The target is an OB domain-containing protein. The site lies mostly on its loops, with contributions from strands and helical residues, and mixes aromatic side chains with polar and charged groups.

Target sequence: MVNEVKYQDFAYNIGKVVKIRGKVAKEIWQHMTTIINSHDNMEYFDMEENYQIVVYSKDLISRSGTVELTGELIKIEGKHKNPKSKIHDDFYEFQLIVDSWKEVEID

Starting nanobody (VHH) sequence: EVQLVESGGGLVQPGGSLTLSCAASGFTFRRYFMAWYRQAPGKKRELVAGINPNGITNYMDSVKGRFTISRDNAKNSVYLQMNSLRAEDTAVYYCARHNSFELDEDSVDHWGQGTLVTVSS

Modelled complex:
């Protein structure tokens, strides 16, 4: 059973297949990115007005309306690469490897 | 024109608290990784804390657990809550906008003018 997840609950769903709703973003925020060889299309997805997530897919999501994505939630961790930095905690982001998607009807 | 205006600096006793604010204008604040840096007299400017557009934070070790960076995207503002202040926290504090996700000073493309924090008995 695959559940829809809100961004506030991502920390409890790392590594699970989840559903998220939103729209392919028109404006890109600054994000960490990585390479997912099996899903080489990278897009930006607005879940709500205050959260944008990077998504990786095999085929571009070609819809401008509300979409439901189903995929594996991953945690991307980065390390600061400048040896002059005194920051020791790693940044992280939650991102999605998309298995499938569908349009959501607006009634 | 990009502007970053810090406020909230001042004189405080050891163990005290201060909140720094940074008002941003001239760009789409929501999209940017923002940071606080500090520079003590005679020392290099150093990254204190950073925050990405989704609110994920990062801290230098010496302030972790004492300082909290936050942002209010509706007010185009970044904050630094400083608790349990120590003499070594005395510095000019700068708000910074990064041009990428990289957490180093070379990624800063705009600086504020700074606000002085003095921790002294």
């Amino acid at each position: 059973m695959v559940n829809e997840v809100k961004y506030q609950d991502f920390a409890y769903n790392i590594g699970k297949v989840v559903k998220i709703r939103g729209k392919v973003a028109k404006e890109i925020w600054q994000h960490m990115t990585t390479i997912i060889n099996s899903h080489d299309n990278m897009e930006y997805f607005d879940m709500e007005e205050n959260y944008q997530i990077v998504v990786y897919s095999k085929d571009l999501i070609s819809r401008s309306g509300t979409v439901e994505l189903t995929g594996e939630l991953i945690k991307i961790e980065g390390k600061h690469k400048n040896p002059k930095s005194k920051i020791h905690d790693d940044f992280y982001e939650f991102q999605l490897i998309v298995d499938s998607w569908k349009e959501v009807e607006i009634d | 024109e990009v502007q970053l205006v810090e406020s909230g600096g001042g004189l405080v006793q050891p163990g005290g608290s201060l909140t720094l604010s940074c008002a941003a204008s001239g760009f789409t604040f929501r999209r940017y990784f923002m940071a606080w840096y500090r520079q003590a007299p005679g020392k290099k400017r150093e990254l204190v804390a950073g925050i990405n557009p989704n609110g994920i934070t990062n801290y230098m070790d010496s302030v972790k657990g004492r300082f909290t960076i936050s942002r209010d995207n509706a007010k185009n503002s970044v904050y630094l809550q400083m608790n349990s202040l120590r003499a070594e926290d005395t510095a000019v504090y700068y708000c910074a906008r990064h041009n990428s996700f990289e957490l180093d000073e070379d990624s800063v493309d705009h600086w504020g003018q700074g606000t002085l924090v003095t921790v002294s008995s």

Numbering is sequential along each chain. Mutations are always in the binder, and target residues are labelled as such. All structures are predicted, and outcomes come from comparing those models, not from measurement. Each variant is made from and compared with the baseline, the best design so far, and its mutations are carried forward only where stated.

Y32A removes a CDR1 ring that rests against target Q30. Predicted binding is weaker, and the binder is no longer placed reliably. Alanine may leave too little side chain to support this part of the loop.

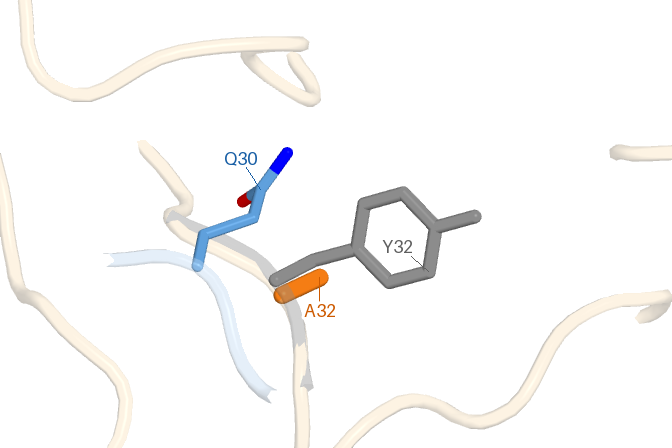
Y32A beside target Q30, with the old side chain in gray, the new one in orange and target residues in blue. Throughout, dashed lines are the polar contacts of just the one model drawn; the text counts only contacts that most of the models share.

N54D/I56L alters CDR2, where N54 touches target Y51 and hydrogen-bonds to the target Q52 backbone, and I56 lies against target F91 and Y92. The variant ranks worse. Its binding geometry is uncertain, and this comparison cannot separate the two mutations.

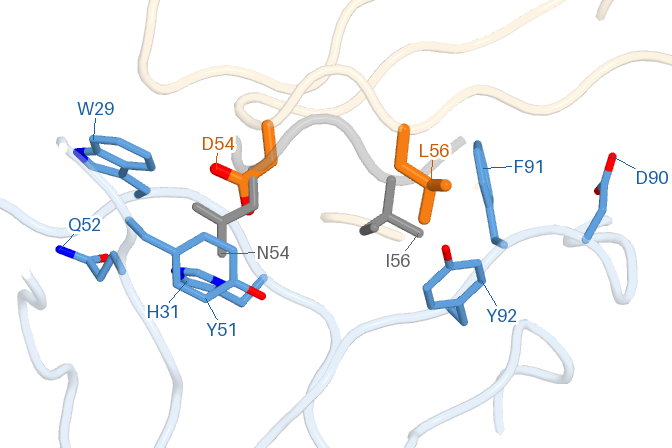
N54D/I56L with target Y51, Q52, F91 and Y92.

N54D alone changes the amide that bonds to the target Q52 backbone into a carboxylate. This is computed to be unfavorable, with no dependable pose. Aspartate's side chain cannot donate a hydrogen bond, so the position plausibly needs a donor.

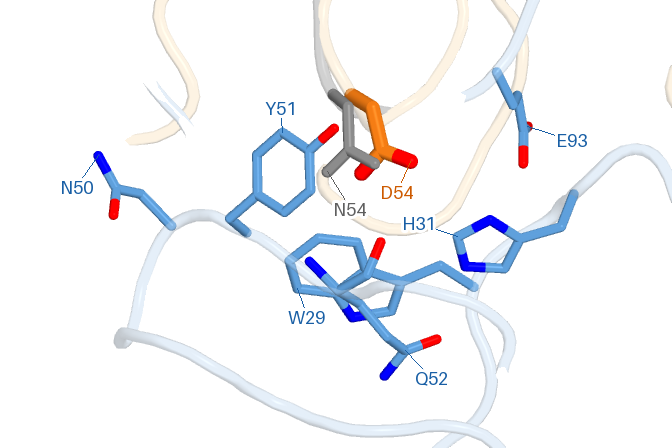
N54D laid onto the baseline pose, near target W29, Y51 and Q52.

R30P/F33L changes CDR1. R30 contacts target W29 and N50, bonding to the latter's backbone, while F33 touches target F91 and bonds through its own backbone to target Q30. Predicted binding is weaker and the pose unresolved. Proline may distort the loop, although leucine could also contribute.

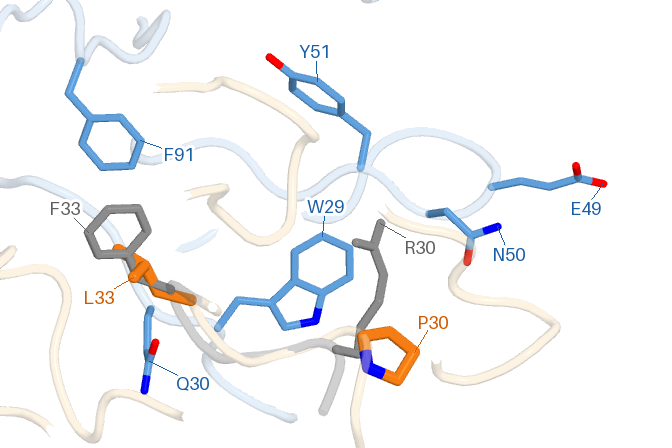
R30P/F33L with target W29, Q30, N50 and F91.

N54I/S100I/F101V/E102H replaces the asparagine bonded to target Q52 and part of CDR3, where S100 grazes target Q30, F101 contacts target M32 and E102 has no steady partner. The variant is predicted to bind worse and has no clear orientation. Losing the N54 amide is one possible cause.

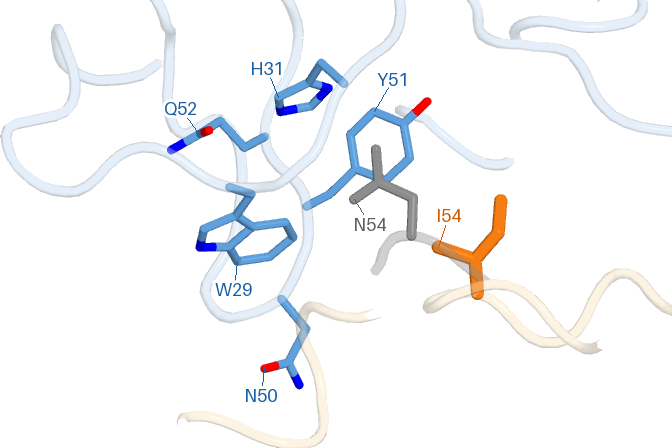
N54I near target W29, Y51 and Q52.

Y32V/N52F/I56Y/T57R removes the ring beside target Q30 and enlarges three CDR2 residues. I56 rests on target F91 and Y92, while N52 and T57 only brush that stretch. The variant ranks far worse, without a reliable pose. The added bulk may crowd CDR2.

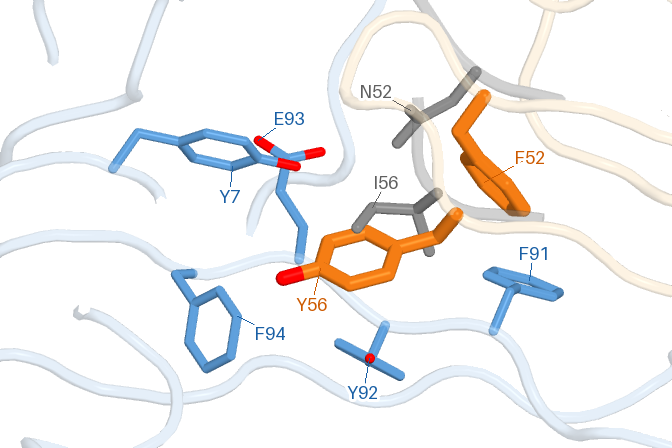
I56Y and N52F with target F91, Y92 and E93.

N58W/S100K replaces a CDR2 asparagine that contacts target I87 and F91 and bonds to the target D89 backbone, along with the serine near target Q30. Predicted binding is far stronger, and this becomes the baseline. W58 loses the hydrogen bond but keeps both hydrophobic partners, which its broad ring may cover better. K100 still only grazes target Q30. Elsewhere, F101 reaches target Q30 and D104 meets target K81, while P53 leaves target Q30 and D61 leaves target H88.

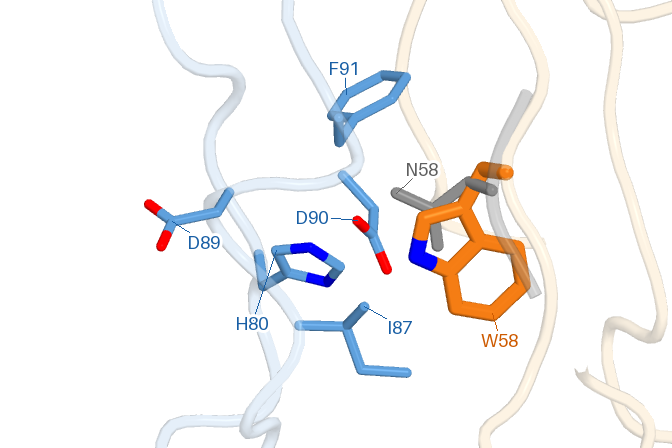
N58W with target I87, D89 and F91.

Y32F/P53N/W58N/E102P takes the tryptophan off target I87 and F91 and changes Y32 on target Q30, P53 on target W29 and E102 near target F91. The combination is computed to be strongly unfavorable, and its placement is uncertain. Removing one proline and adding another could reshape two loops.

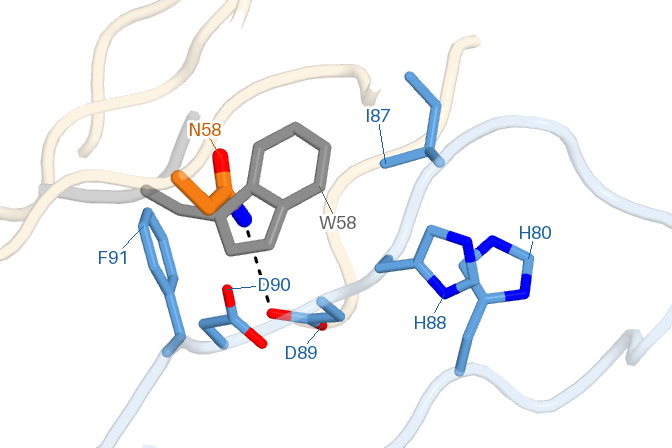
W58N with target I87, D90 and F91.

T28V/Y32A/K100R/F101L alters T28, at the fringe of target E27, and Y32 and K100, both near target Q30. It also replaces F101, which now spans target Q30, H31, M32, F91 and E93. The variant ranks far worse, with no trustworthy geometry. Y32A, already unfavorable alone, probably contributes.

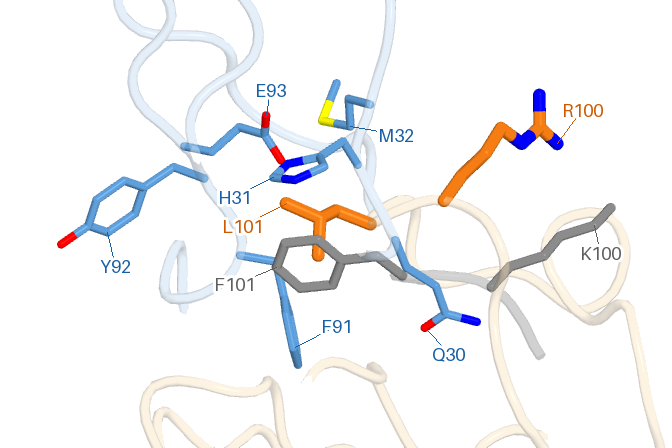
F101L and K100R with target Q30, H31, M32 and F91.

F33V shrinks the CDR1 residue that lies against target F91 and bonds through its backbone to target Q30. It is predicted to bind better and is carried forward. V33 keeps the hydrogen bond and rests on target Q30 instead of F91. A compact branched side chain may fit more easily beside that glutamine.

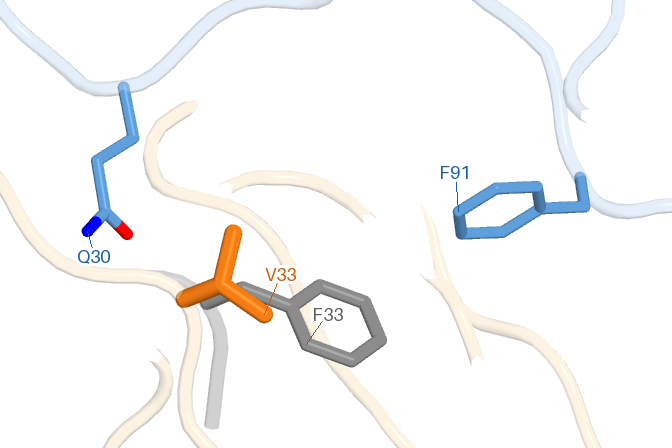
F33V with target Q30 and F91.

W58G deletes the side chain covering target I87, D90 and F91. Predicted binding is weaker. Glycine hardly reaches these residues, L103 loses target H80 and I87, and N99 loses a backbone hydrogen bond to target Q30. New contacts, including those of V33 and N52 with target F91, apparently do not compensate in this setting.

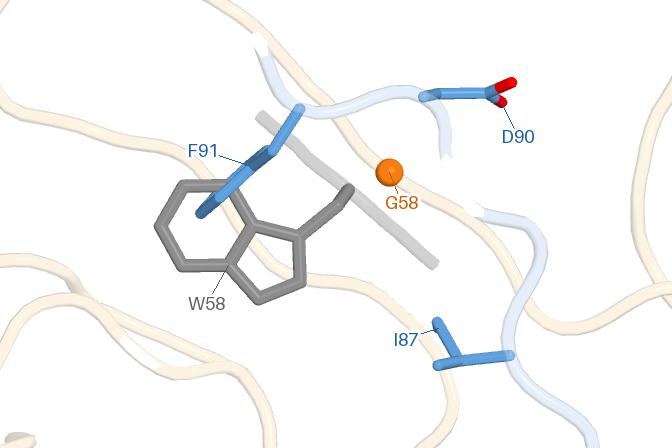
W58G with target I87, D90 and F91.

N52K/D104E replaces N52, which skims target E93, and lengthens the CDR3 aspartate that forms a salt bridge with target K81. The variant ranks far worse and cannot be placed with confidence. Both charges look complementary to the target, so side-chain length may be the difficulty.

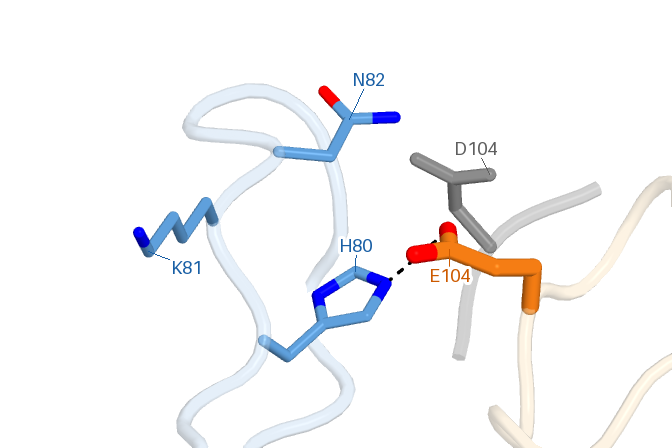
D104E near target H80, K81 and N82.

R31H/N52H again changes the asparagine near target E93, together with R31, which pairs with target E27, rests on target W29 and shares a backbone hydrogen bond with target Q30. Predicted binding is far weaker, with an unsettled pose. The lost salt bridge or a ring crowding position 52 could be responsible.

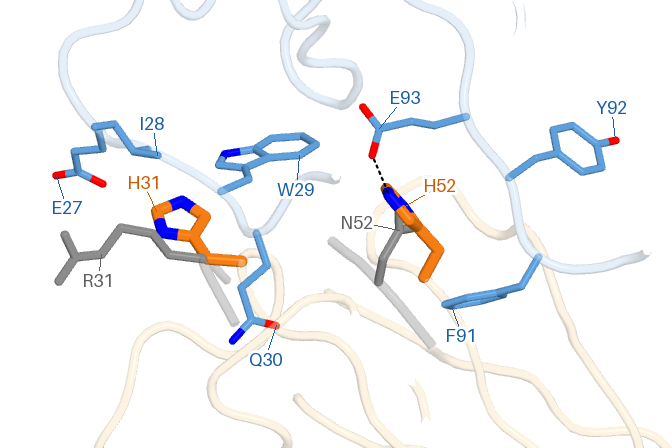
R31H/N52H with target E27, W29, Q30 and E93.

R30N/V33G/F101H/E102L changes R30 on target W29, V33 on target Q30, F101 in its patch around target M32, and E102 at the edge of target F91. This is computed to be highly unfavorable. No reliable interface remains to show which mutation matters.

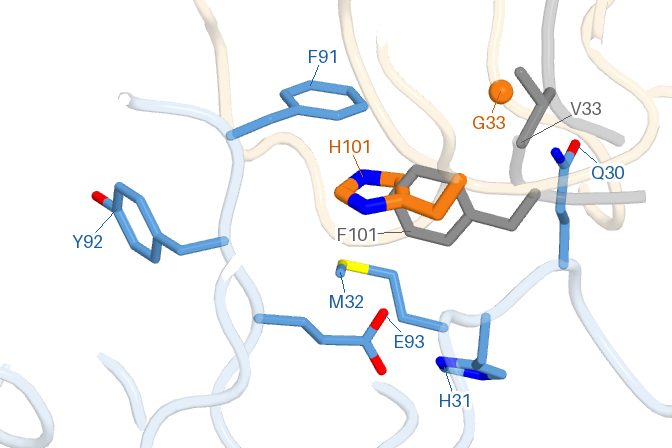
F101H and V33G with target Q30, M32 and F91.

K100S restores serine where lysine only brushes target Q30. The variant ranks worse. Serine makes the same marginal contact, but F101 loses target F91 and E93, and L103 loses target H80. Lysine may therefore help indirectly, by shaping CDR3.

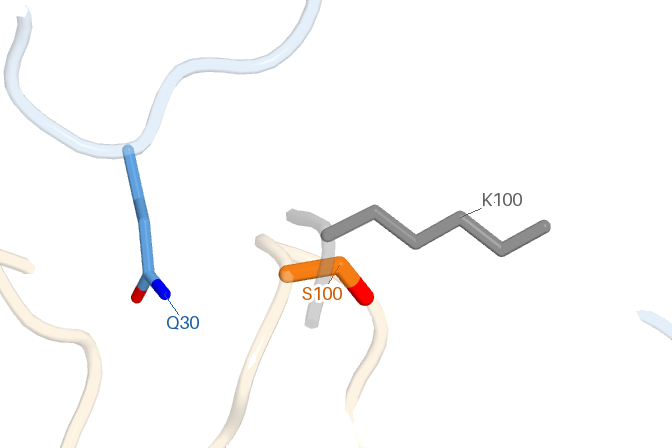
K100S beside target Q30.

Y32Q/I56W replaces the tyrosine on target Q30 and the isoleucine on target Y92. Predicted binding is essentially unchanged, and the baseline stays. Q32 scarcely reaches target Q30, whereas W56 keeps its contact and adds hydrogen bonds to the backbone of target D90 and Y92. A loss and a gain may cancel.

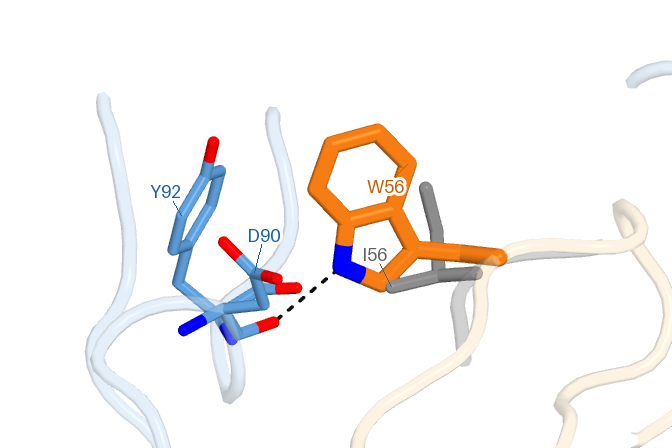
I56W with target D90 and Y92.

R30H/V33A/Y59F/F101Y alters R30 on target W29, V33 on target Q30, Y59 near target I87 and F101 around target M32. The variant is predicted to bind far worse. H30 gains a hydrogen bond to target E27 and Y101 one to the target Y92 backbone. However, positions 33 and 101 stop packing against target Q30, and D106 loses a salt bridge with target K81, which may outweigh those gains.

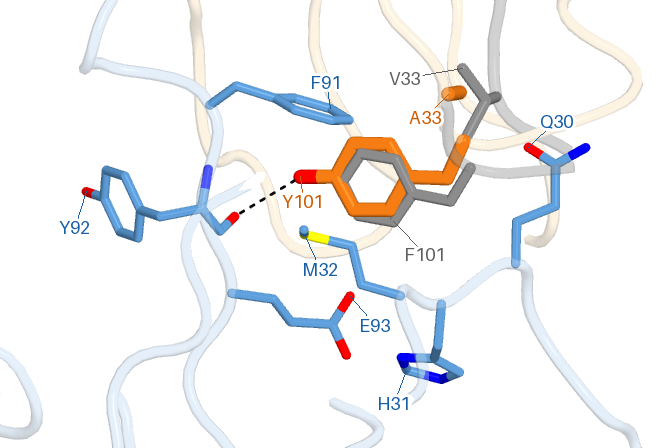
F101Y and V33A with target Q30, M32 and Y92.

R31Q/I56V/W58G/F101G neutralizes the arginine paired with target E27, trims the isoleucine on target Y92, and removes two rings that contact target F91 and its surroundings. The variant ranks better and becomes the baseline. Q31 hydrogen-bonds to target E27 and retains target W29 and Q30, and V56 keeps target Y92. The glycines make little contact, but N52 now rests on target F91 and E102 on target M32. V33 packing and the N99 bond to target Q30 are lost. The contacts do not readily explain the gain. Since W58G alone is unfavorable, the loops may settle differently in this combination.

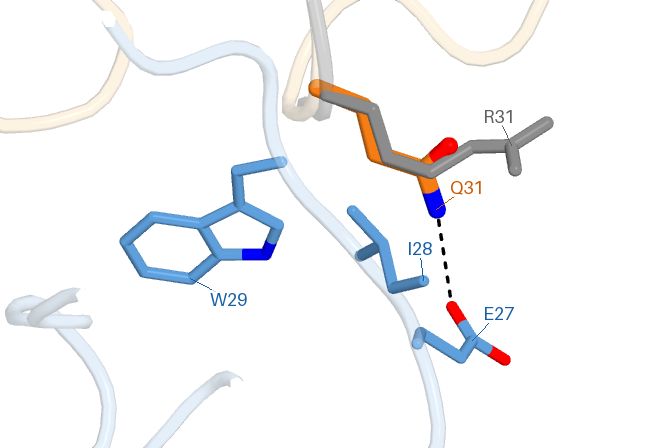
R31Q with target E27, I28 and W29.

Y59H changes a CDR2 residue that only skims target H88. It ranks about the same and is not kept. Histidine lightly touches target I87 and D90, consistent with a peripheral position.

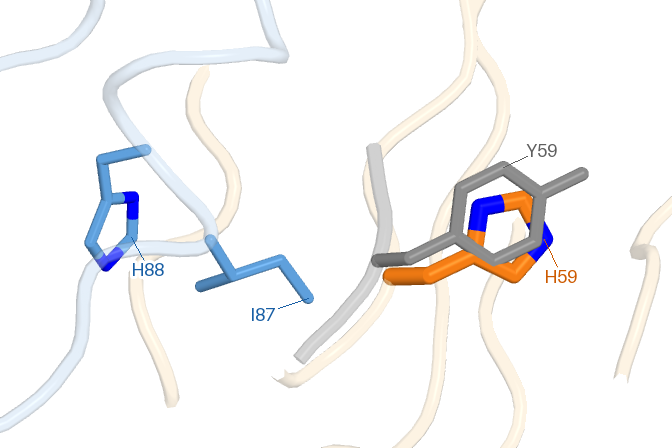
Y59H near target I87 and H88.

The best design overall carries R31Q/F33V/I56V/N58G/S100K/F101G. It ranks far better than the start, and its interface is predicted with confidence.

Final sequence: EVQLVESGGGLVQPGGSLTLSCAASGFTFRQYVMAWYRQAPGKKRELVAGINPNGVTGYMDSVKGRFTISRDNAKNSVYLQMNSLRAEDTAVYYCARHNKGELDEDSVDHWGQGTLVTVSS

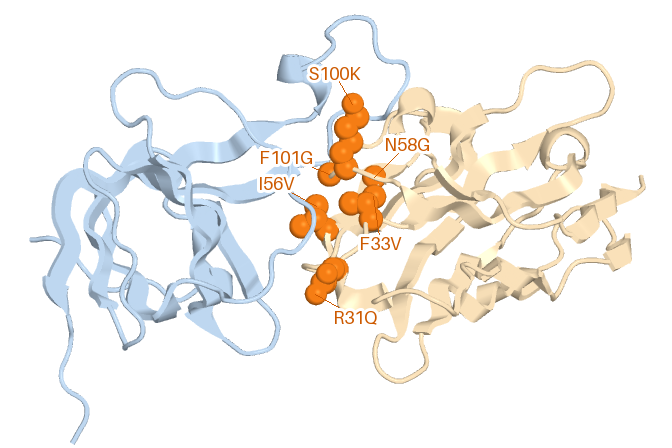
The final complex, with the target in pale blue, the binder in pale orange and side chains that differ from the start as orange spheres.

The predictions favor a binder that holds two patches of this target. At the first, binder R30, Q31, P53 and N54 surround target W29, while the backbones of positions 31, 33 and 98 hydrogen-bond to target Q30. Position 31 suits a polar partner for target E27, valine is preferred to phenylalanine at 33, and tyrosine to alanine at 32. Position 54 favors asparagine, probably as a donor to the target Q52 backbone.

At the second patch, target I87, F91 and Y92 are met by binder L47, L103, a small N52 and a hydrophobic residue at 56, with binder K64 pairing with target D90 nearby. Lysine is preferred to serine at 100 despite little direct contact. Rings at 58 and 101 depend on context, as glycines there are favorable only in the combination that also has Q31 and V56. The predictions argue against alanine at 32, aspartate at 54 and removing W58 alone. Larger residues at 52 and new prolines in the loops also look best avoided, although that evidence comes only from combined mutations.